Our target was a transporter from Paenibacillus, with this sequence: MSYMYPTPHFGPPPGHPSPPHGHHLPPVFPPPHFEPPIPAHFVNPRAISHCLFRNTFVWLNNGNRFWFFPTSVGFATVSGFWWTGRFWLVFVLPLREIRSFTCF

The starting binder was this nanobody: QVQLVESGGGLVQAGGSLRLSCVVSGSVSSLSVTGWYRQAPGKQRELVAAINFQGYTYYVDSVKGRFTISKDNAKKTVYLQMNSLKPEDTADYFCNLLQFDGGRTEVWGQGTQVTVSS

Backbone model:
């Protein structure tokens, strides 16, 4: 998949999925300040496609949790922006690593 | 447990180049971002560039096209290549690591001074 956003380096790093076509900008505002409760029911990771362009809180199987802004869902990944606590940064998240999510 | 050591700062004339290095020691989680920040006298520390563990990068507008962040995983080193330097780039430059391993951990280096003379 070709890279749509230029970097100061020529193209994206090798072996990394490219973001989809060139109008995916990060959210203008930071995510909500709260942390939602984890859903009590099973959540199919592919259902994150219903959260595109929404603030989405994600719980990973390894215990990490963060705000995410999904922009596209591929075969085995979801691409979007991860809130680092200070800024949004491109992140490609493997679907198999998602324990749960909820979007707003 | 994680330590960051910066090097490569110095005095350079406007239009010149410098490469900063940040050597990362210790265990770093797979969910991490390394960044370069700078602080000029009398100003607050500001982000310059960041690179995540997947290699995706972010730059503030004032350095786009002039600065390049990169990493060498074998050397556990993150670089900031600074080209077309301007006097307003004069600052202390700090390496930062933000990682998510059951919680959020932030580590700063001690900084390296960059002075750009006219």
């Amino acid at each position: 998949m070709s890279y749509m956003y230029p970097t100061p380096h020529f193209g994206p790093p090798p072996g990394h999925p490219s973001p989809p076509h060139g109008h995916h900008l990060p959210p203008v505002f930071p995510p909500p300040h709260f942390e939602p409760p984890i859903p009590a029911h099973f959540v199919n990771p592919r259902a994150i496609s219903h959260c595109l362009f929404r603030n989405t809180f994600v719980w990973l199987n390894n215990g990490n949790r963060f705000w995410f802004f999904p922009t596209s869902v591929g075969f085995a990944t979801v691409s979007g922006f991860w809130w680092t606590g200070r800024f949004w940064l491109v992140f490609v998240l493997p679907l198999r690593e998602i324990r749960s999510f909820t979007c707003f | 447990q994680v330590q960051l050591v910066e090097s490569g700062g110095g005095l350079v004339q406007a239009g010149g180049s410098l490469r900063l290095s940040c050597v990362v020691s210790g265990s770093v989680s797979s969910l991490s971002v390394t960044g370069w920040y700078r602080q000029a006298p009398g100003k607050q520390r500001e982000l310059v560039a960041a690179i995540n563990f997947q290699g995706y990068t972010y730059y503030v507008d004032s350095v786009k096209g002039r600065f390049t962040i990169s990493k060498d995983n074998a050397k556990k080193t993150v670089y900031l290549q600074m080209n077309s330097l301007k006097p307003e780039d004069t600052a202390d430059y700090f390496c930062n690591l933000l990682q998510f391993d059951g919680g959020r951990t932030e580590v700063w280096g001690q900084g390296t001074q960059v002075t750009v003379s006219s």

Every structure and outcome here came from computation, and none was measured in an experiment.

We began with Y56L+Y59Q, numbering straight along each chain. The binder's Tyr56, in CDR2, lay against the target's Val90 and Val92, while its Tyr59 had no lasting contact. These swaps greatly loosened the predicted grip, and no reliable binding arrangement emerged. Leucine may have covered the valines less well than a flat ring, though either swap could have been responsible.

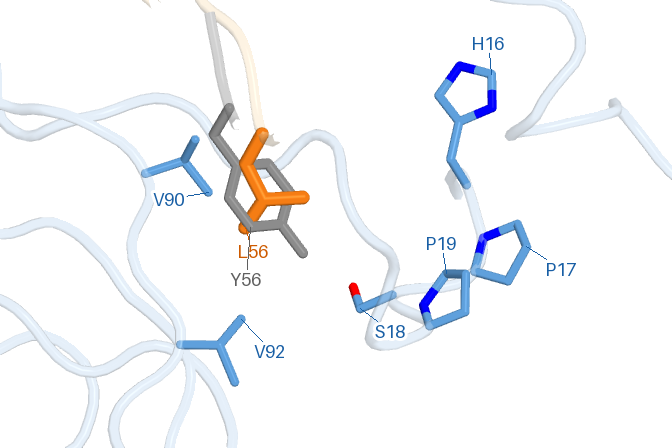
Y56L near target Val90 and Val92, with the old side chain gray, the new one orange and target residues blue. The close-ups each come from a single predicted structure, whose polar contacts are dashed; the text goes by what most predictions agree on, which may be fewer bonds.

Again from the starting sequence came Y56L+L98F+F100E. Besides Tyr56, it replaced two CDR3 residues: Leu98, which touched target Thr84, and Phe100, which rested on target Trp82 and Thr84 and hydrogen-bonded through its backbone to Asn64. In sum, the prediction was a large setback. The binder could not be placed with confidence. A charge in place of an aromatic ring was a plausible cause, but not an isolated one.

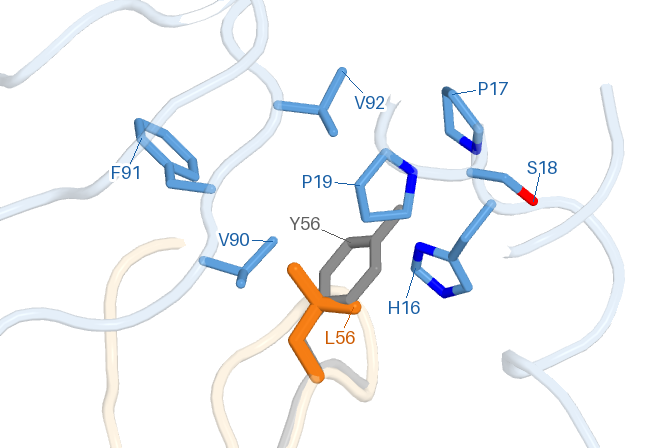
Y56L laid onto the parent's pose, near target Val90, Phe91 and Val92.

E106R reversed the charge of CDR3's Glu106, which formed a salt bridge with target Arg86. Against the parent sequence, meaning the best design so far, it was predicted to bind worse. The new arginine hydrogen-bonded to the backbone of target Thr84 but sat against Arg86, which lost its hydrogen bond to binder Tyr37. Repulsion had probably replaced attraction.

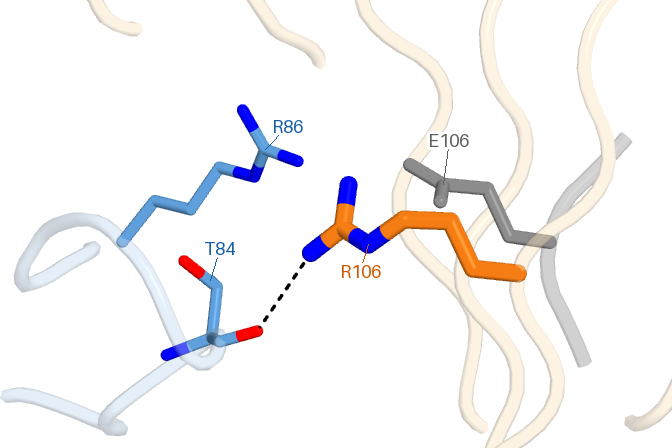
E106R beside target Thr84 and Arg86.

Q54I changed Gln54 in CDR2, which leaned on target Phe91 and Val92 and hydrogen-bonded to the Val92 backbone. When binding was computed, the swap hurt it badly. No dependable complex appeared. Isoleucine's side chain cannot form hydrogen bonds, so an anchor may have gone.

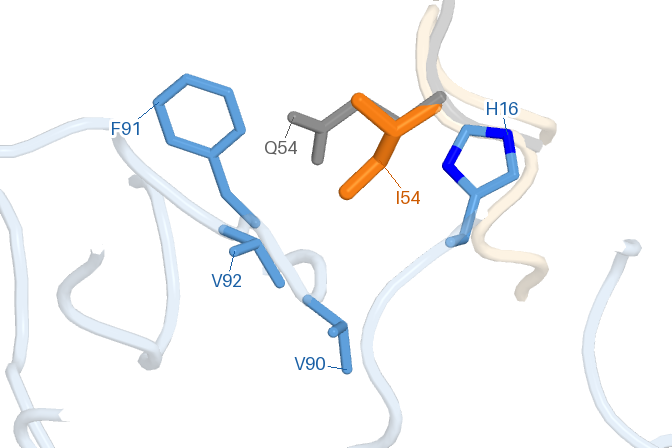
Q54I laid onto the parent's pose, near target Val90, Phe91 and Val92.

Next door, F53L replaced a binder ring that touched target Phe91. The modelled grip tightened, and this variant became the parent sequence. Leu53 made no consistent contact with the target, so the contacts did not explain the gain.

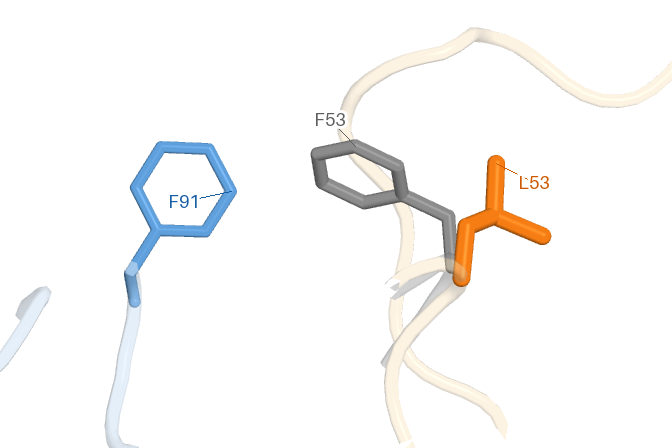
F53L beside target Phe91.

V33K+F100D+G102I involved CDR1's Val33, seated on target Trp82 and Leu89, and CDR3's Phe100 and Gly102. Their backbones both bonded to target Asn64, and the ring lay on Trp82 and Thr84. The computed verdict was a severe setback, with no convincing fit. Putting charges against a largely nonpolar surface was probably costly, and losing glycine's flexibility may have added to it.

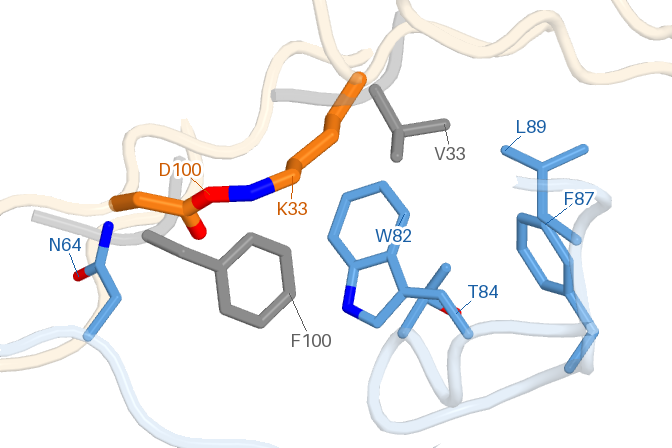
V33K and F100D laid onto the parent's pose, near target Asn64, Trp82, Thr84 and Leu89.

In T57L+N96S+E106A, binder Thr57 and Asn96 had only grazed target Leu89 and Arg86, respectively, while binder Glu106 held the salt bridge. Relative to the parent sequence, predicted binding was far worse. The binder moved, its Leu57 met target His16, and neither of the other new residues kept a contact. The missing salt bridge was a likely contributor, in line with E106R.

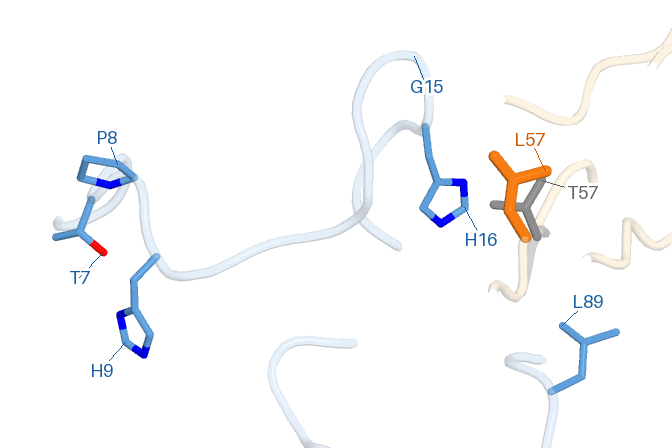
T57L near target His16 and Leu89.

G55L+L98F enlarged the binder's Gly55, which had no regular partner, and Leu98, which in this parent just brushed target Thr84 and Arg86. Binding was modelled, and the pair harmed it greatly. Phe98 reached target Trp82 and Thr84, but the binder shifted, and its Phe100 gave up target Thr84 and the Asn64 bond while gaining Phe66. The added ring may have crowded its neighbour.

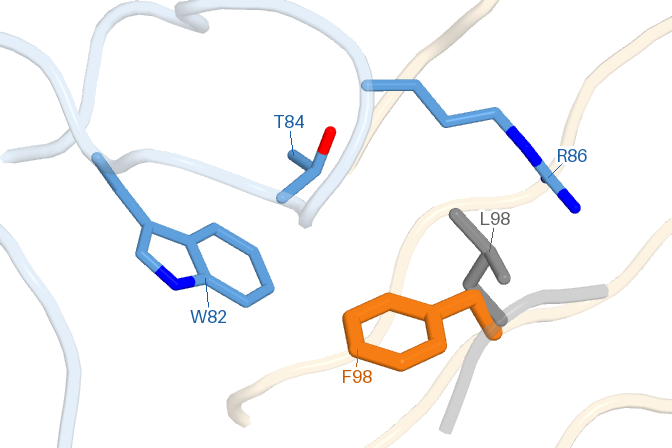
L98F among target Trp82, Thr84 and Arg86.

Then came Y56F+F100W+D101R. Binder Tyr56 had touched target His21, Val90 and Val92; binder Phe100 had engaged target Asn64, Trp82 and Thr84; and binder Asp101 had skimmed Asn64. The predicted hold grew firmer, and all three swaps were carried forward. In a shifted pose, Phe56 kept both valines, Arg101 stayed peripheral, and Trp100 lay across Asn64, Trp82 and Thr84 without the old backbone bond. The broader ring perhaps covered that patch better, although this variant could not apportion the credit.

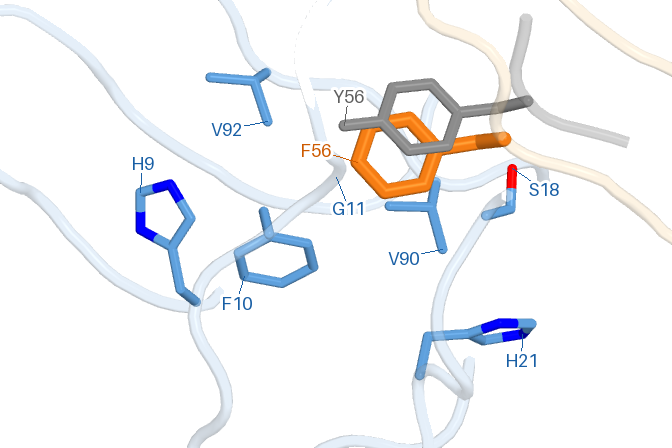
Y56F near target His21, Val90 and Val92.

Q54M returned to the binder glutamine that touched target Phe91 and bonded to the Val92 backbone. It amounted to a major predicted setback. Methionine met target Phe10 and Phe91 but lost Val92 and the hydrogen bond. A flexible chain of similar size was apparently no substitute for the amide.

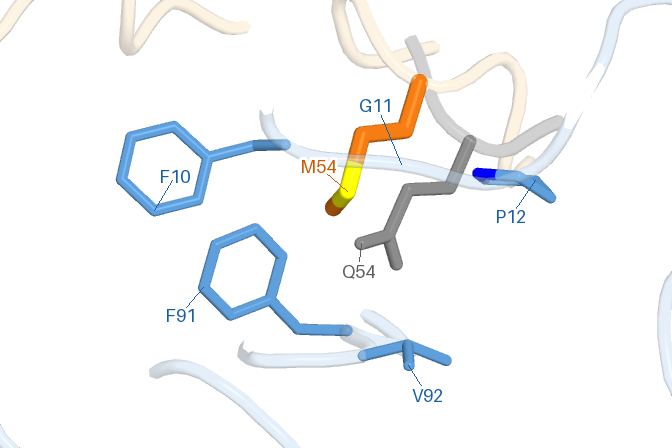
Q54M near target Phe10, Phe91 and Val92.

N96S+G103D altered two CDR3 residues at the margins, Asn96 lightly touching target Arg86 and Gly103 lightly touching target Arg65. Predicted binding came out about equal to that of the parent sequence, which we kept. Ser96 had no stable contact, while Asp103 formed a salt bridge with Arg65. Such a bridge may earn little where water competes for the charges, or the two swaps may have cancelled.

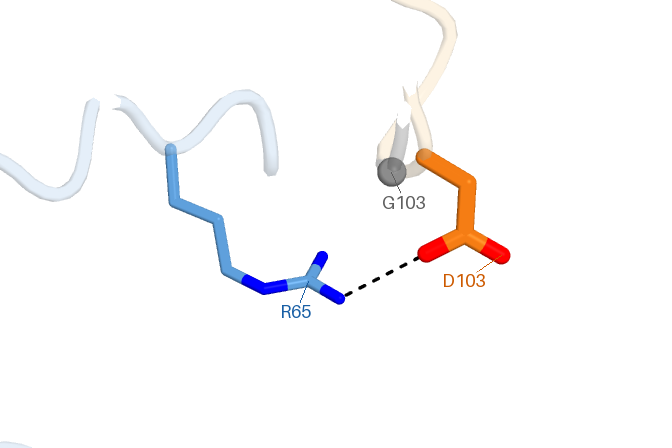
G103D beside target Arg65.

Q54W+Y58W+G102E replaced the binder's Gln54, on target Phe91 and Val92; its Tyr58, on target Phe87; and its Gly102, whose backbone bonded to target Asn64 and Arg65. On evaluation, the swaps sharply reduced computed binding. Trp54 spread over target Leu60, Phe91, Leu93, Pro94 and Glu97, but the Val92 bond was gone, and the other new residues lost touch. The displaced binder also lost its Tyr37 bond to target Arg86. New contacts in one place seemingly could not repay losses across the interface.

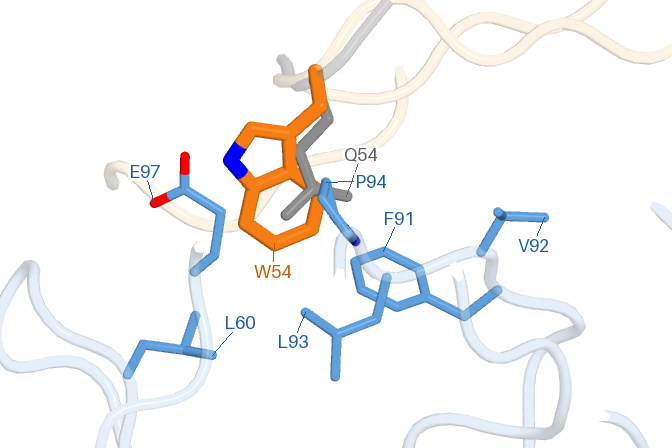
Q54W near target Leu60, Phe91, Leu93, Pro94 and Glu97, with the old binder laid onto the new pose.

S32Y+N52S changed CDR1's Ser32, which scarcely reached target Trp82, and CDR2's Asn52, which touched target Leu89 and bonded to the Val90 backbone. So altered, the binder had a tighter predicted grip and became the parent sequence. Tyr32 remained marginal, and Ser52 kept Leu89 but lost the bond. As the binder resettled, its Leu53 reached target Trp82, its Trp100 reached target Phe66, and its Gly102 made a backbone-to-backbone bond with target Arg65. The gain may have come from this new seating.

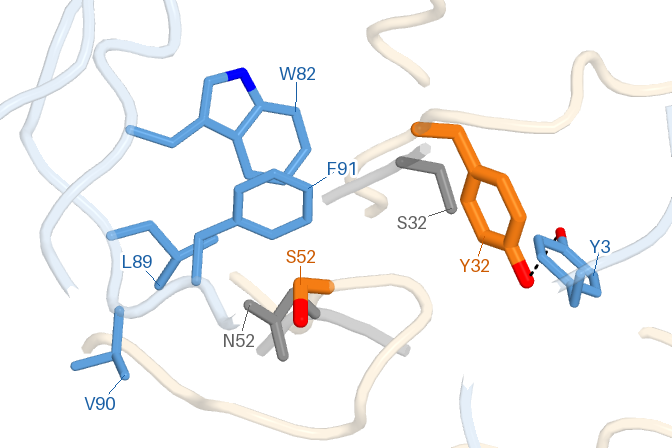
N52S and S32Y near target Trp82, Leu89 and Val90.

Y32S+F56Y+W100R swapped binder Tyr32, at the edge of target Trp82; binder Phe56, on the two valines; and binder Trp100, spanning target Asn64, Phe66, Trp82 and Thr84. The upshot was a steep fall in predicted binding. Ser32 and Tyr56 kept their predecessors' contacts, but the pose moved, and Arg100 traded all that packing for a hydrogen bond to the target's Trp83 backbone. Losing the large ring seemed the likeliest cause.

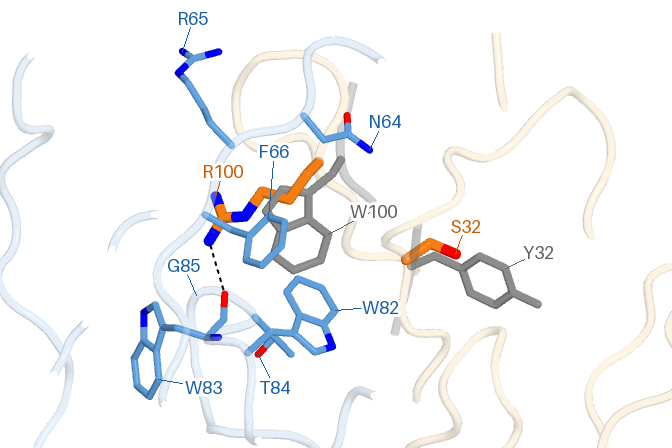
W100R and Y32S near target Asn64, Phe66, Trp82, Trp83 and Thr84.

Of the binder residues changed in S29K+V33D+I51L, only Val33 had steady partners, target Trp82 and Leu89. Set beside the parent sequence, this variant was computed to be much worse, and it found no trustworthy pose. Burying a charge at position 33 was the suspected problem, as with lysine earlier, though neither swap was tested alone.

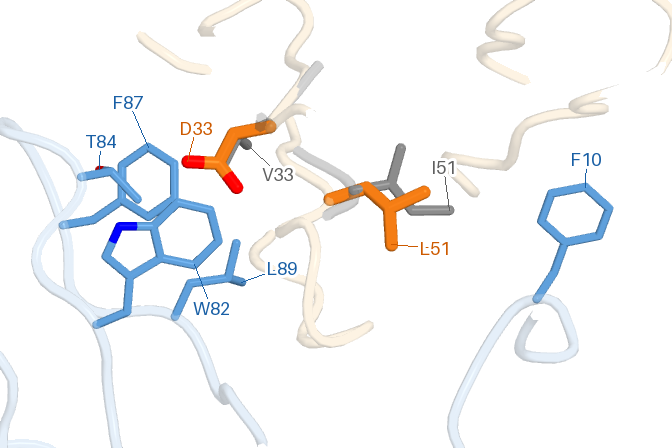
V33D and I51L laid onto the parent's pose, near target Trp82, Phe87 and Leu89.

W100Y put a different aromatic where binder Trp100 covered target Asn64, Phe66, Trp82 and Thr84. Binding was calculated, and it suffered greatly. Tyrosine retained Trp82 and Thr84 and bonded to the latter's backbone, but no longer covered Asn64 or Phe66. Binder Gly102 also lost its bond to Asn64. The hydroxyl apparently could not make up for a smaller ring.

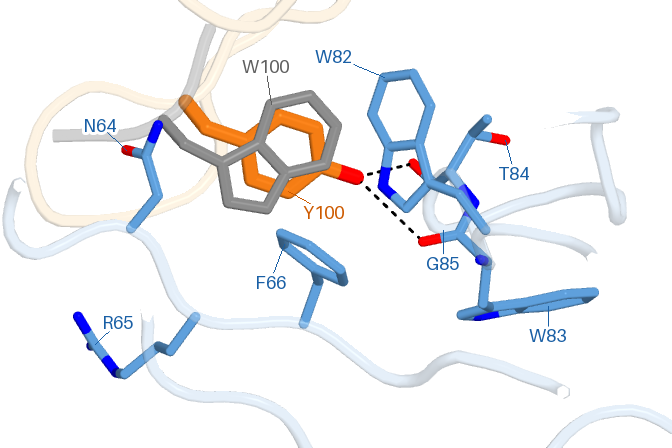
W100Y among target Asn64, Phe66, Trp82 and Thr84.

S52A+N96G trimmed binder Ser52, against target Leu89, and binder Asn96, in glancing contact with target Arg86. The expected grip slackened a great deal. Ala52 still touched Leu89, while Gly96 had no lasting partner. Target Arg86 lost its bond to binder Tyr37 and now lay against binder Trp108 and near the like charge of binder Arg104. Since serine at 96 had once been tolerated, glycine may have made the loop's base too flexible, or the Ser52 hydroxyl may have mattered.

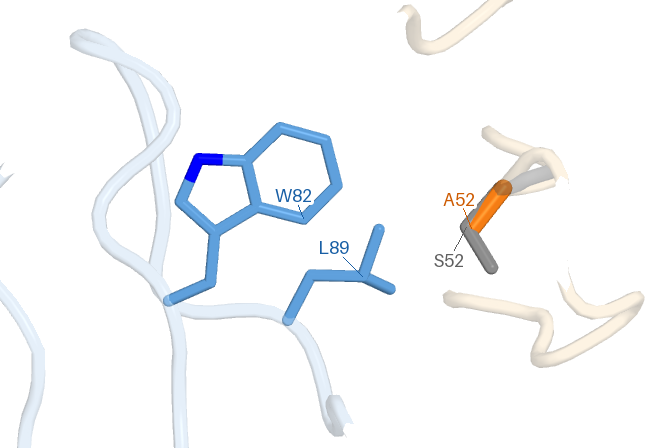
S52A near target Trp82 and Leu89.

Y32S+Q54I replaced binder Tyr32, faintly touching target Trp82, and binder Gln54, which now met target Tyr5 as well as Phe91 and Val92. Overall, it was a heavy predicted setback. Ser32 still grazed Trp82, but Ile54 merely brushed target Pro13, and binder Leu31, Ser52 and Leu53 each lost a contact. As with the other swaps at 54, losing the bond to the Val92 backbone offered a likely explanation.

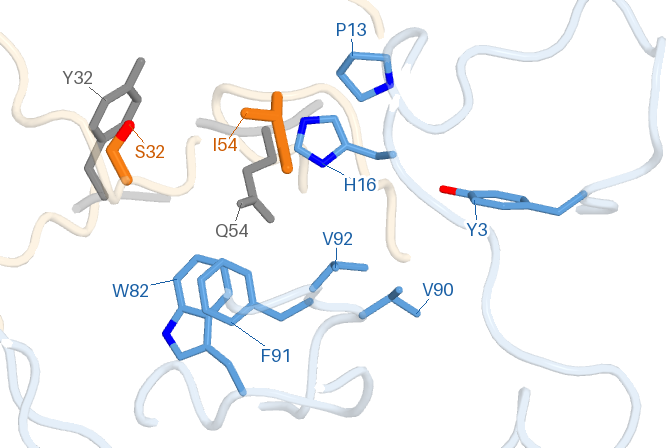
Q54I and Y32S near target Pro13, Trp82, Phe91 and Val92.

W100F restored the starting residue where binder Trp100 stretched from target Asn64 and Phe66 to Trp82 and Thr84. Compared with the parent sequence, modelled binding was far weaker. Phenylalanine held only Trp82 and Thr84, the pose shifted, and binder Leu53, Leu98 and Gly102 lost contacts too. Together with W100Y, this single swap suggested that the patch needed tryptophan's full breadth.

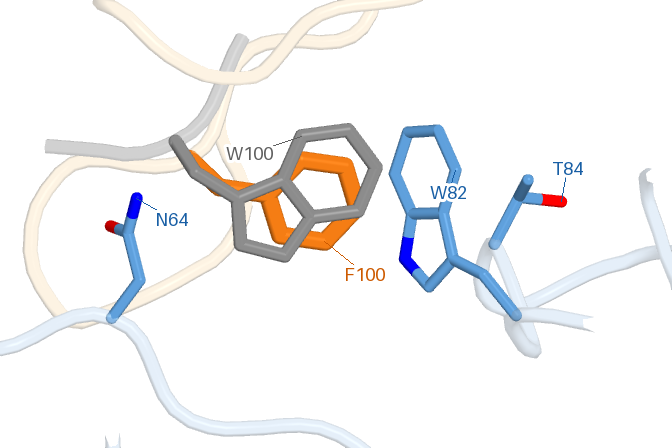
W100F near target Asn64, Trp82 and Thr84, with the old binder laid onto the new pose.

The best design therefore carried S32Y+N52S+F53L+Y56F+F100W+D101R. It was predicted to bind far better than the starting nanobody, with a confidently modelled interface, and this was its sequence: QVQLVESGGGLVQAGGSLRLSCVVSGSVSSLYVTGWYRQAPGKQRELVAAISLQGFTYYVDSVKGRFTISKDNAKKTVYLQMNSLKPEDTADYFCNLLQWRGGRTEVWGQGTQVTVSS

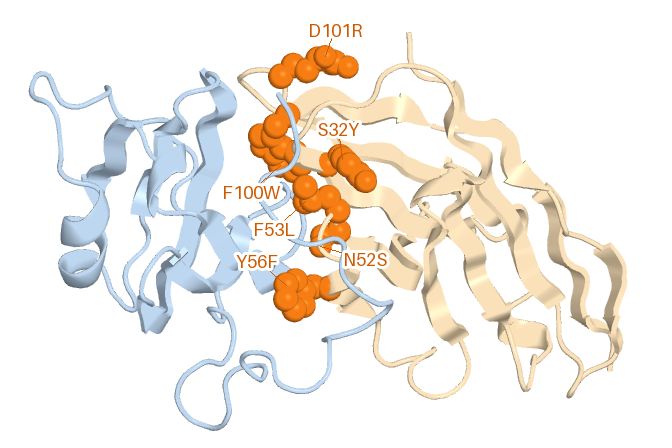
The final complex, with the target pale blue, the binder pale orange and side chains that differ from the start as orange spheres.

So what did this target want from a binder? The predictions most clearly favored tryptophan at 100, spread over target Asn64, Phe66, Trp82 and Thr84; glutamine at 54, bonded to the target's Val92 backbone; and glutamate at 106, holding target Arg86 alongside binder Tyr37. They also preferred leucine to phenylalanine at 53. Single swaps supported each of those choices.

Less certainly, because the swaps came in groups, they favored a small nonpolar residue at 33 against target Trp82 and Leu89, serine at 52, an aromatic ring at 56 over target Val90 and Val92, and glycine at 102 for backbone bonds. Binder Leu31 on the target's aromatic cluster, and binder Leu47, Ala50 and Tyr58 around target Phe87, supplied further packing.

The predictions argued against charges at 33 or 100, smaller rings at 100, nonpolar replacements at 54, and a positive charge facing target Arg86. An extra contact was seldom worth having if it disturbed those anchors.